Residue Changes in a Nanobody Modelled Against Ribosomal Protein bL27

The target is the large ribosomal subunit protein bL27, and the binder is a nanobody.

Target sequence: MAHKKAGGSKARQKSRVAGKRLGVKVGSGQKITTGSIIIRQRGRNIAPGPGARLGRDFTIFAAREGKVAFKTKLGKKYVSVS

Starting nanobody: QVQLQESGGGLVQPGGSLRLSCTASESISDFLFIGWYRQISGKERELVARIFIVEGDADYSDSVKGRFTITRDNTKNTVYLQMNSLKRGDTAVYYCNAAFIRDDKARNIWGQGTQVTVSS

Residues are numbered sequentially along each chain as shown, so nanobody positions do not follow an antibody numbering scheme. Both the structures and the outcomes below are computed, not measured, so every statement about binding is a prediction.

The first round makes the change F52Y in CDR2 of the nanobody. It is far inferior to the starting design by the score, so the starting design remains the parent. In the parent, Phe52 lies against the target's Arg53, Phe61 and Ala63, a surface that is partly greasy and partly charged. Tyr keeps the aromatic ring and adds a polar hydroxyl, but the model no longer places the binder with confidence. Without a trusted placement there are no new contacts to compare, and the old ones do not explain so large a drop.

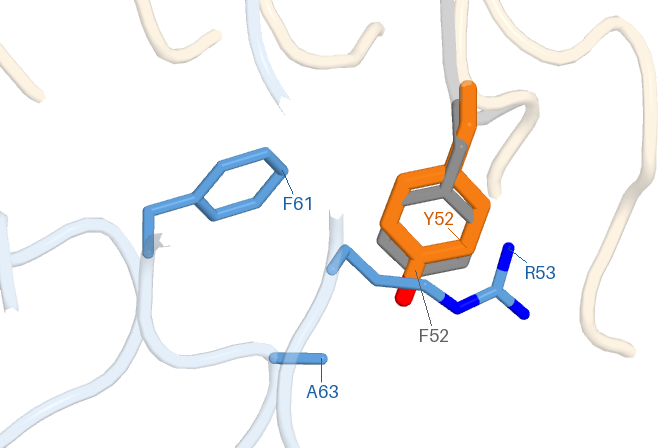
F52Y, with the new side chain (orange) laid onto the parent's pose over the old one (gray), beside the target's Arg53, Phe61 and Ala63 (blue). In every panel, a dashed line is a polar contact in that particular model; the description keeps to bonds found in a majority of the models.

The second round turns to CDR3 with N108Q. This design ranks better than the starting design and becomes the new parent. Asn108 makes only marginal contact with the target's Thr34, which sits in a loop. Gln108 forms a hydrogen bond to the backbone of Thr34. Gln carries the same amide group as Asn on a side chain one carbon longer, and that extra reach probably accounts for the new bond. The gain comes even though the binder's Glu55 no longer packs against the target's Leu54.

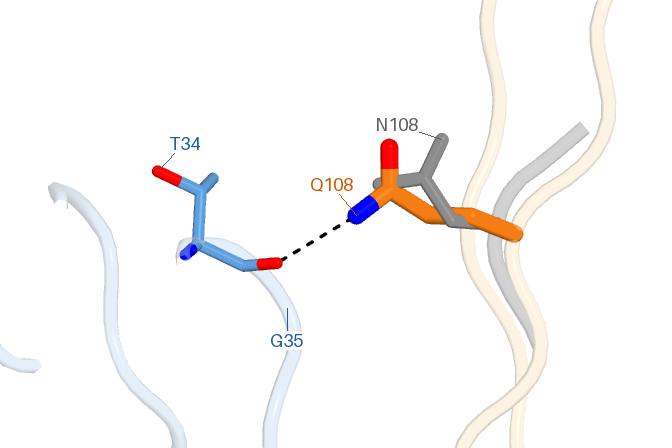
N108Q beside the target's Thr34 and Gly35.

Next comes S29K, in CDR1. It ranks about the same as the parent, and the parent is kept. Ser29 uses its own backbone to hydrogen-bond with the target's Arg56. With Lys in place that bond is gone and only a slight contact with Arg56 remains. Lys and Arg are both positively charged, so the new side chain has little to offer this neighbor. Elsewhere, the binder's Glu55 gains a hydrogen bond to the backbone of the target's Leu54, which may offset the loss.

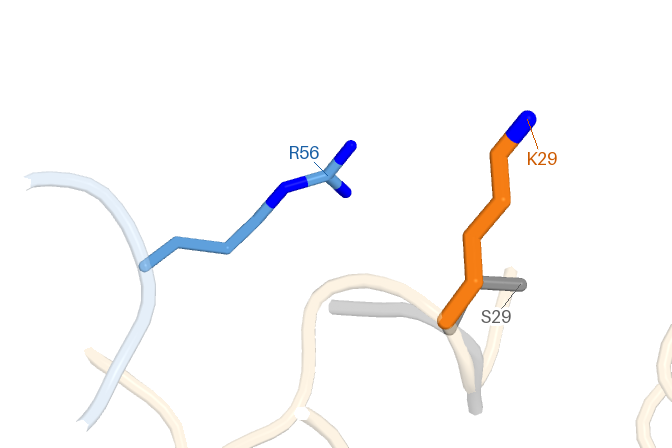
S29K beside the target's Arg56.

The fourth round returns to CDR2 with F52L. By the score it is far inferior to the parent, which stays in place. Phe52 still covers the target's Arg53, Phe61 and Ala63 in the parent, while the Leu52 version has no reliably predicted placement. Leu is greasy but smaller and has no ring, so the loss of aromatic surface may contribute. That cannot be the whole story at this position, since Tyr, which does have a ring, also fell far behind in the first round.

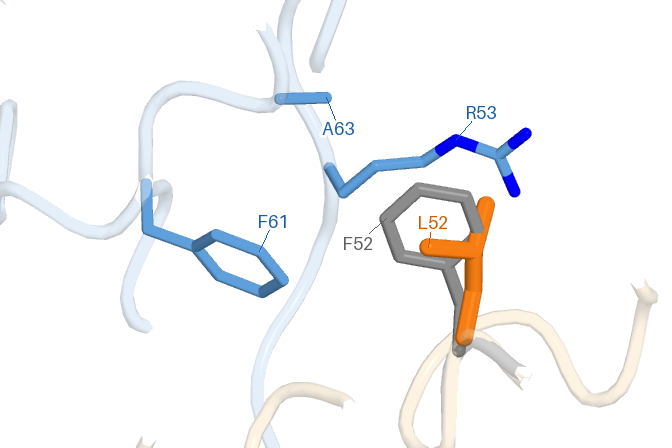
F52L, with the new side chain laid onto the parent's pose, beside the target's Arg53, Phe61 and Ala63.

Round five makes the change Q108Y in CDR3. The result ranks far worse, and Gln108 is retained. In the parent, the Gln side chain hydrogen-bonds to the backbone of the target's Thr34. Tyr replaces a slim amide with a bulky ring, and the model loses confidence in how the two proteins meet. A plausible reading is that this spot suits a slender polar side chain better than a large aromatic one.

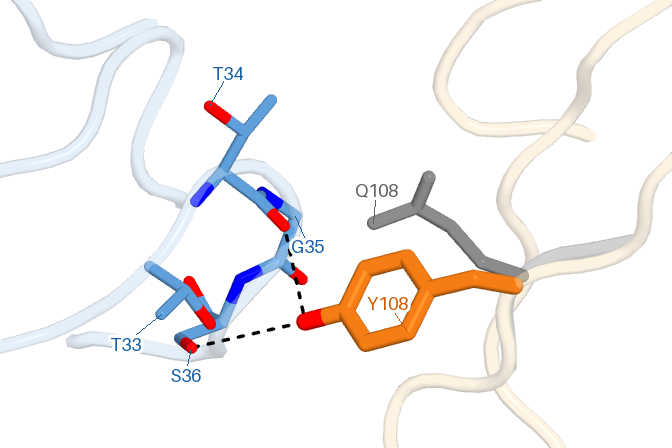
Q108Y beside the target's Thr33, Thr34, Gly35 and Ser36.

The sixth round tries D57E in CDR2. It is far inferior by the score, and the parent is unchanged. Asp57 forms a salt bridge with the target's Arg53. Glu has the same negative charge, so charge alone cannot account for the drop. What differs is length: Glu is one carbon longer, and this position may not tolerate the addition. Since the new complex has no confident placement, that remains an inference.

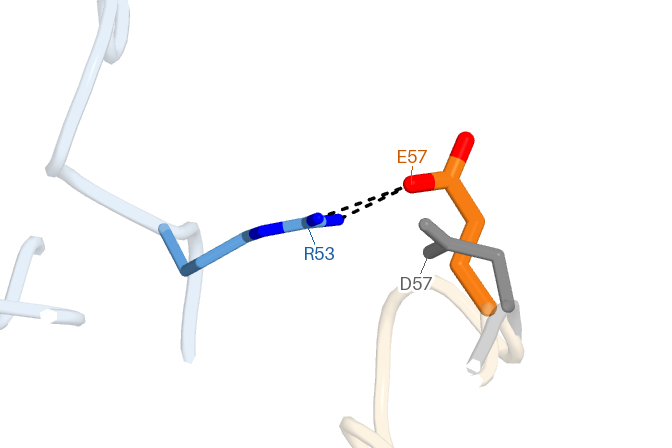
D57E beside the target's Arg53.

In the seventh round the same kind of exchange is made in CDR3, as D104E. This variant ranks worse than the parent and is not carried forward. Asp104 forms a salt bridge with the target's Arg40. Glu104 instead lies against the target's Lys20, and the salt bridge disappears. Again the charge is kept and the length is not, so the shorter acid seems the better match for Arg40. Nearby contacts also weaken: the binder's Ile101 no longer touches the target's Thr59, and its Ala106 no longer touches Ile37.

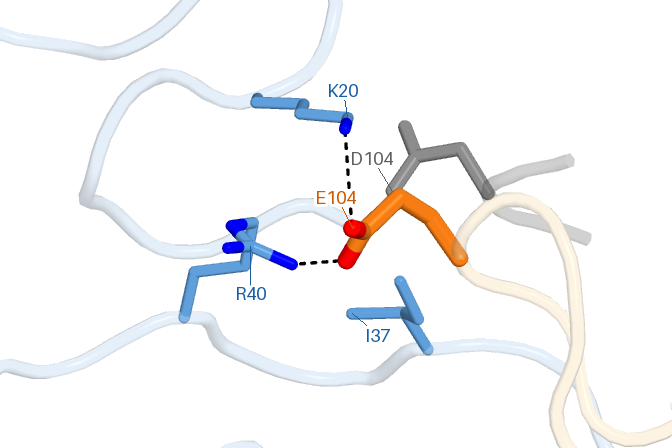
D104E, with the old binder laid onto the new pose, beside the target's Lys20, Ile37 and Arg40.

Round eight is S29D, in CDR1. It is superior to the parent by the score and takes over as the parent, now carrying Asp29 and Gln108. The backbone hydrogen bond from position 29 to the target's Arg56 is the same before and after. What the side chain adds is a negative charge close to a positively charged residue, which is a likely source of the improvement. It also fits the lack of any gain from Lys here. In addition, the binder's Glu55 now hydrogen-bonds to the backbone of the target's Leu54.

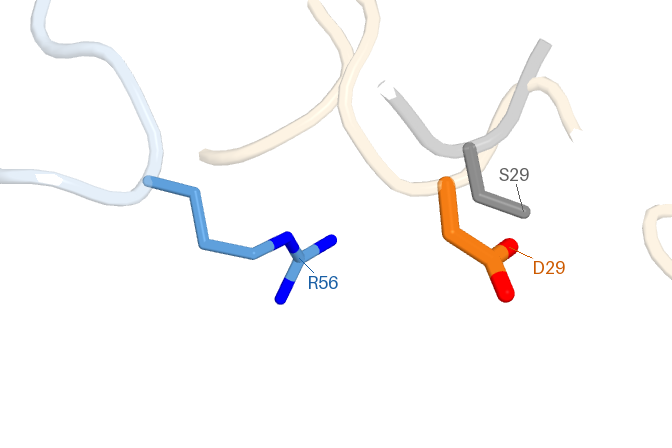
S29D beside the target's Arg56.

The next round changes CDR3 with D104Y. It ranks worse, so Asp104 stays. In the parent, Asp104 touches the target's Lys20 and forms a salt bridge with Arg40. Tyr104 packs against the target's Arg21 instead, and the salt bridge is lost, as is the contact between the binder's Ile101 and Arg40. In a patch with several positive residues, giving up a negative charge for a neutral ring is a reasonable explanation for the decline.

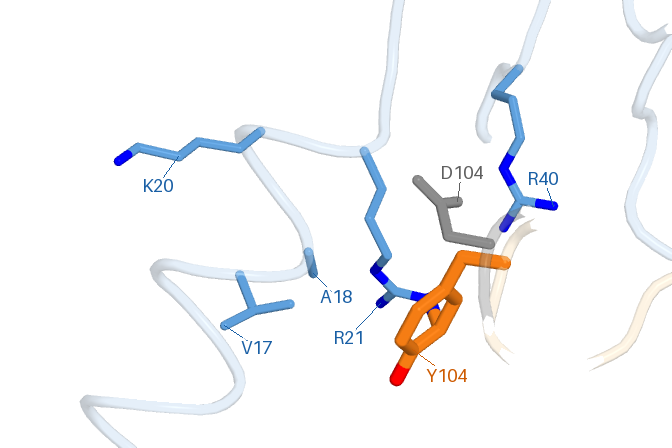
D104Y beside the target's Val17, Ala18, Lys20, Arg21 and Arg40.

In round ten the change is F52G, in CDR2. By the score the design is far inferior, and Phe52 remains in the parent. Gly has no side chain, so nothing is left at this position to cover the target's Arg53, Phe61 and Ala63. The model finds no dependable placement for the variant, and the missing bulk is the simplest explanation.

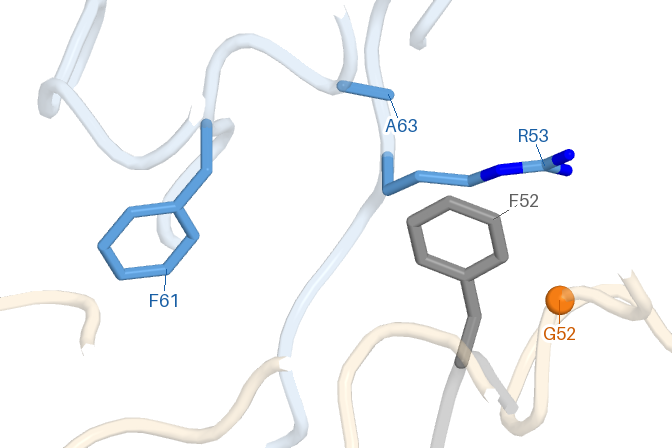
F52G beside the target's Arg53, Phe61 and Ala63.

The eleventh round makes the change D30L in CDR1. The outcome is inferior to the parent, which is kept. Asp30 forms a salt bridge with the target's Arg56, whereas Leu30 is left with only a slight contact there. A greasy side chain cannot pair with a positive charge, and the loss of that pairing probably outweighs the packing that the binder's Glu55 gains against Leu54.

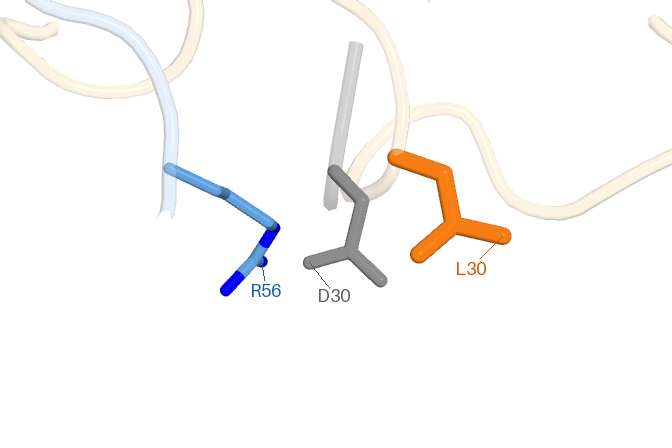
D30L beside the target's Arg56.

Round twelve is V54N, in CDR2. It ranks worse than the parent and is set aside. Val54 packs against the target's Leu54, Gly55 and Arg56. Asn54 still touches Gly55 and Arg56, and its side chain gains hydrogen bonds to the backbone of Leu54 and Gly55. It gives up the packing on Leu54, however, and the binder's Glu55 loses its own hydrogen bond to the Leu54 backbone. New hydrogen bonds therefore do not guarantee a better design; here the lost greasy contact may count for more.

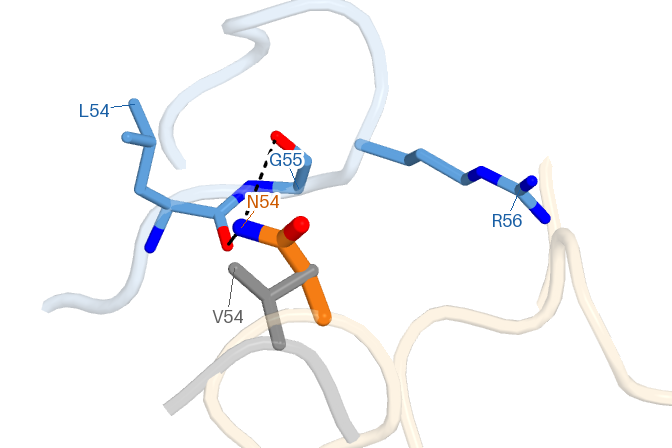
V54N beside the target's Leu54, Gly55 and Arg56.

The thirteenth round combines two changes, I53Y/I101F, one in CDR2 and one in CDR3. Together they rank far worse, and neither is carried forward. Ile53 makes only marginal contact with the target's Arg56, while Ile101 packs against the target's Ile37, Arg40 and Thr59. Both replacements are larger and aromatic, and the pair yields no confident placement. Because the changes were made together, the drop cannot be assigned to either one.

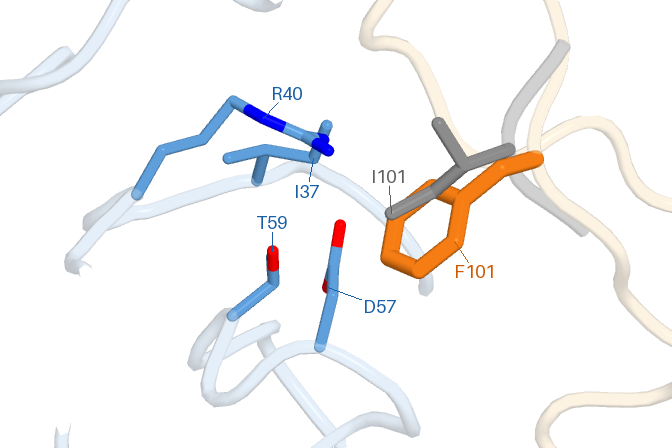
I101F beside the target's Ile37, Arg40, Asp57 and Thr59.

Next is R50L, in CDR2. It ranks about the same as the parent, and the parent is retained. The Arg50 side chain hydrogen-bonds to the backbone of the target's Ala63. Leu50 cannot do this and only grazes Thr34. Meanwhile the binder's Asp59 gains a salt bridge with the target's Arg53, which may balance the loss. On this evidence, position 50 contributes little that cannot be made up elsewhere.

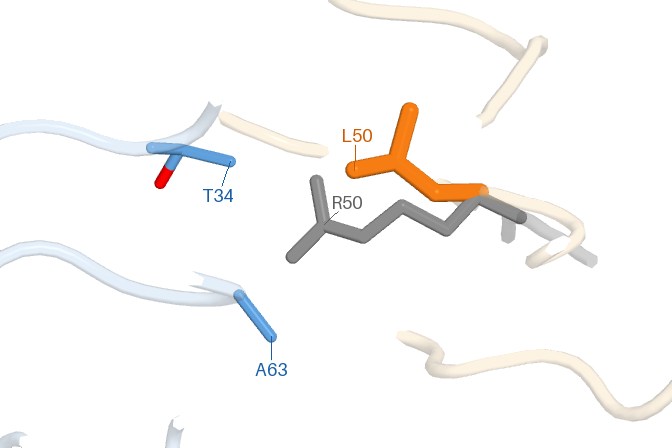
R50L beside the target's Thr34 and Ala63.

Round fifteen tests F33N in CDR1. It is far inferior by the score, so Phe33 stays. Phe33 packs against the target's Thr34, Gly35 and Phe61. Asn is smaller and polar, a poor substitute for an aromatic ring beside Phe61, and the model loses a confident placement. The loss of greasy aromatic surface is the likely cause.

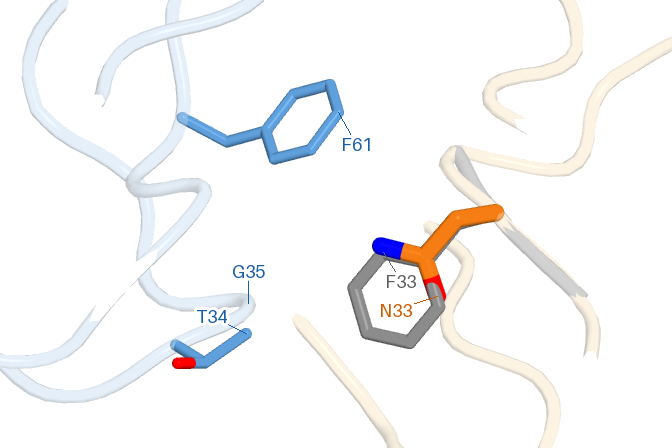
F33N, with the new side chain laid onto the parent's pose, beside the target's Thr34, Gly35 and Phe61.

In the sixteenth round, I101L is made alone in CDR3. The design ranks far worse, and the parent keeps Ile101. Leu101 still packs against the target's Ile37 but loses Arg40 and Thr59. Ile and Leu are equally greasy and the same size, differing only in where the side chain branches. Shape, then, may be what matters at this position.

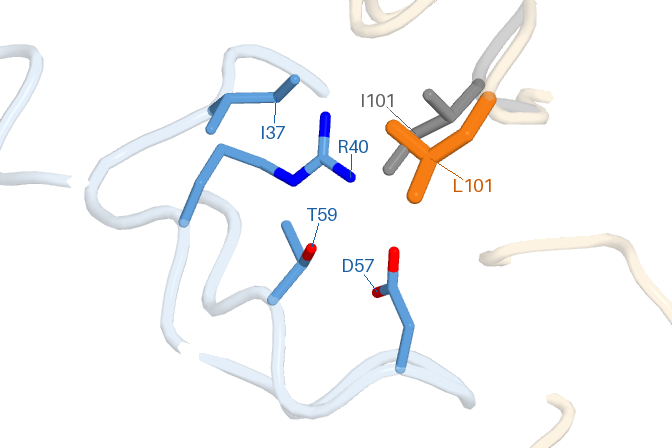
I101L beside the target's Ile37, Arg40, Asp57 and Thr59.

Round seventeen joins two changes, L32M/F52Y, in CDR1 and CDR2. The pair is superior to the parent by the score and becomes the new parent. Met32 packs against the target's Phe61 just as Leu32 did, and Tyr52 covers the same Arg53, Phe61 and Ala63 as Phe52. The one listed gain is a salt bridge between the binder's Asp59 and the target's Arg53, which may help. F52Y alone fell far behind in the starting design, but that background also lacked Asp29 and Gln108, and L32M was never tried alone. The credit therefore cannot be divided.

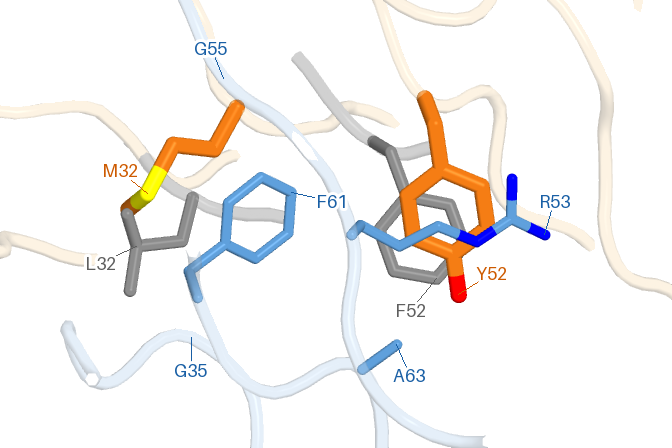
L32M/F52Y beside the target's Gly35, Arg53, Gly55, Phe61 and Ala63.

Round eighteen makes the change Y52T in CDR2. It ranks far worse than the parent, which is retained. Tyr52 packs against the target's Arg53, Phe61 and Ala63. Thr keeps a hydroxyl but loses the ring, and no confident placement results. As with Leu and Gly, a side chain too small to cover this surface is a likely reason.

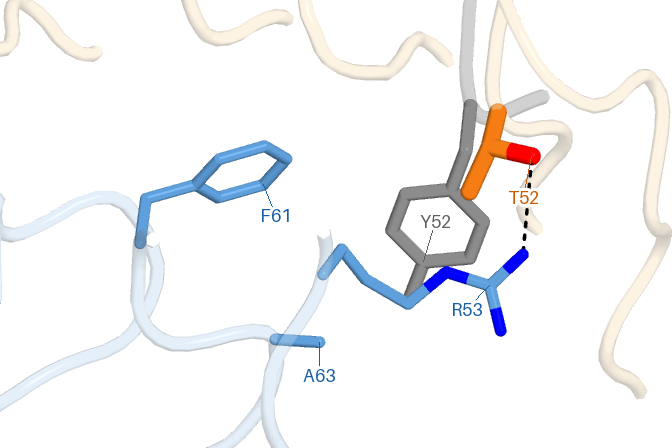
Y52T beside the target's Arg53, Phe61 and Ala63.

The best design overall is therefore the one from round seventeen, which carries S29D, L32M, F52Y and N108Q. It ranks far better than the starting design, and its predicted interface is confident.

Final nanobody: QVQLQESGGGLVQPGGSLRLSCTASESIDDFMFIGWYRQISGKERELVARIYIVEGDADYSDSVKGRFTITRDNTKNTVYLQMNSLKRGDTAVYYCNAAFIRDDKARQIWGQGTQVTVSS

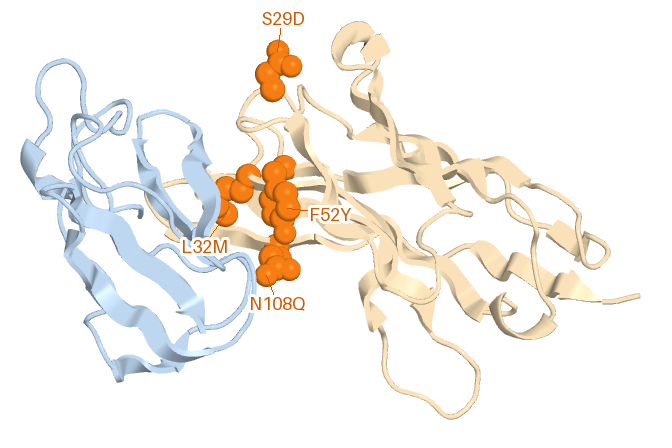
The whole final complex, with the target in pale blue, the nanobody in pale orange, and the side chains that differ from the start as orange spheres.

Taken together, the predictions favor a binder that pairs aromatic and greasy packing with well-placed negative charge. Around the target's Phe61, they favor Phe at position 33 and a large aromatic at position 52. Leu, Gly and Thr all fail at 52. Phe serves well there, and Tyr does so alongside Met32 in the later background, though not alone in the starting design. Beside the target's Ile37, Arg40 and Thr59, Ile101 is favored over Leu; Phe was tried there only as part of a failed pair. Val54 is favored over Asn against the strand residues Leu54 to Arg56.

The target's arginines call for acids of the right length. Asp57 faces Arg53 and Asp104 faces Arg40, and lengthening either to Glu is predicted to hurt. Asp30 pairs with Arg56, and Asp29 beside it is preferred to Ser or Lys. At position 108, Gln suits the Thr34 backbone better than the shorter Asn or the bulky Tyr. Position 50 appears more forgiving, since Arg and Leu rank about equally.

What to avoid follows from this: small or polar replacements for the aromatics at 33 and 52, loss of the acids that face arginines, and the assumption that a similar residue will do. Several of the steepest predicted losses came from modest substitutions, and a change that fails in one background may be accepted in another.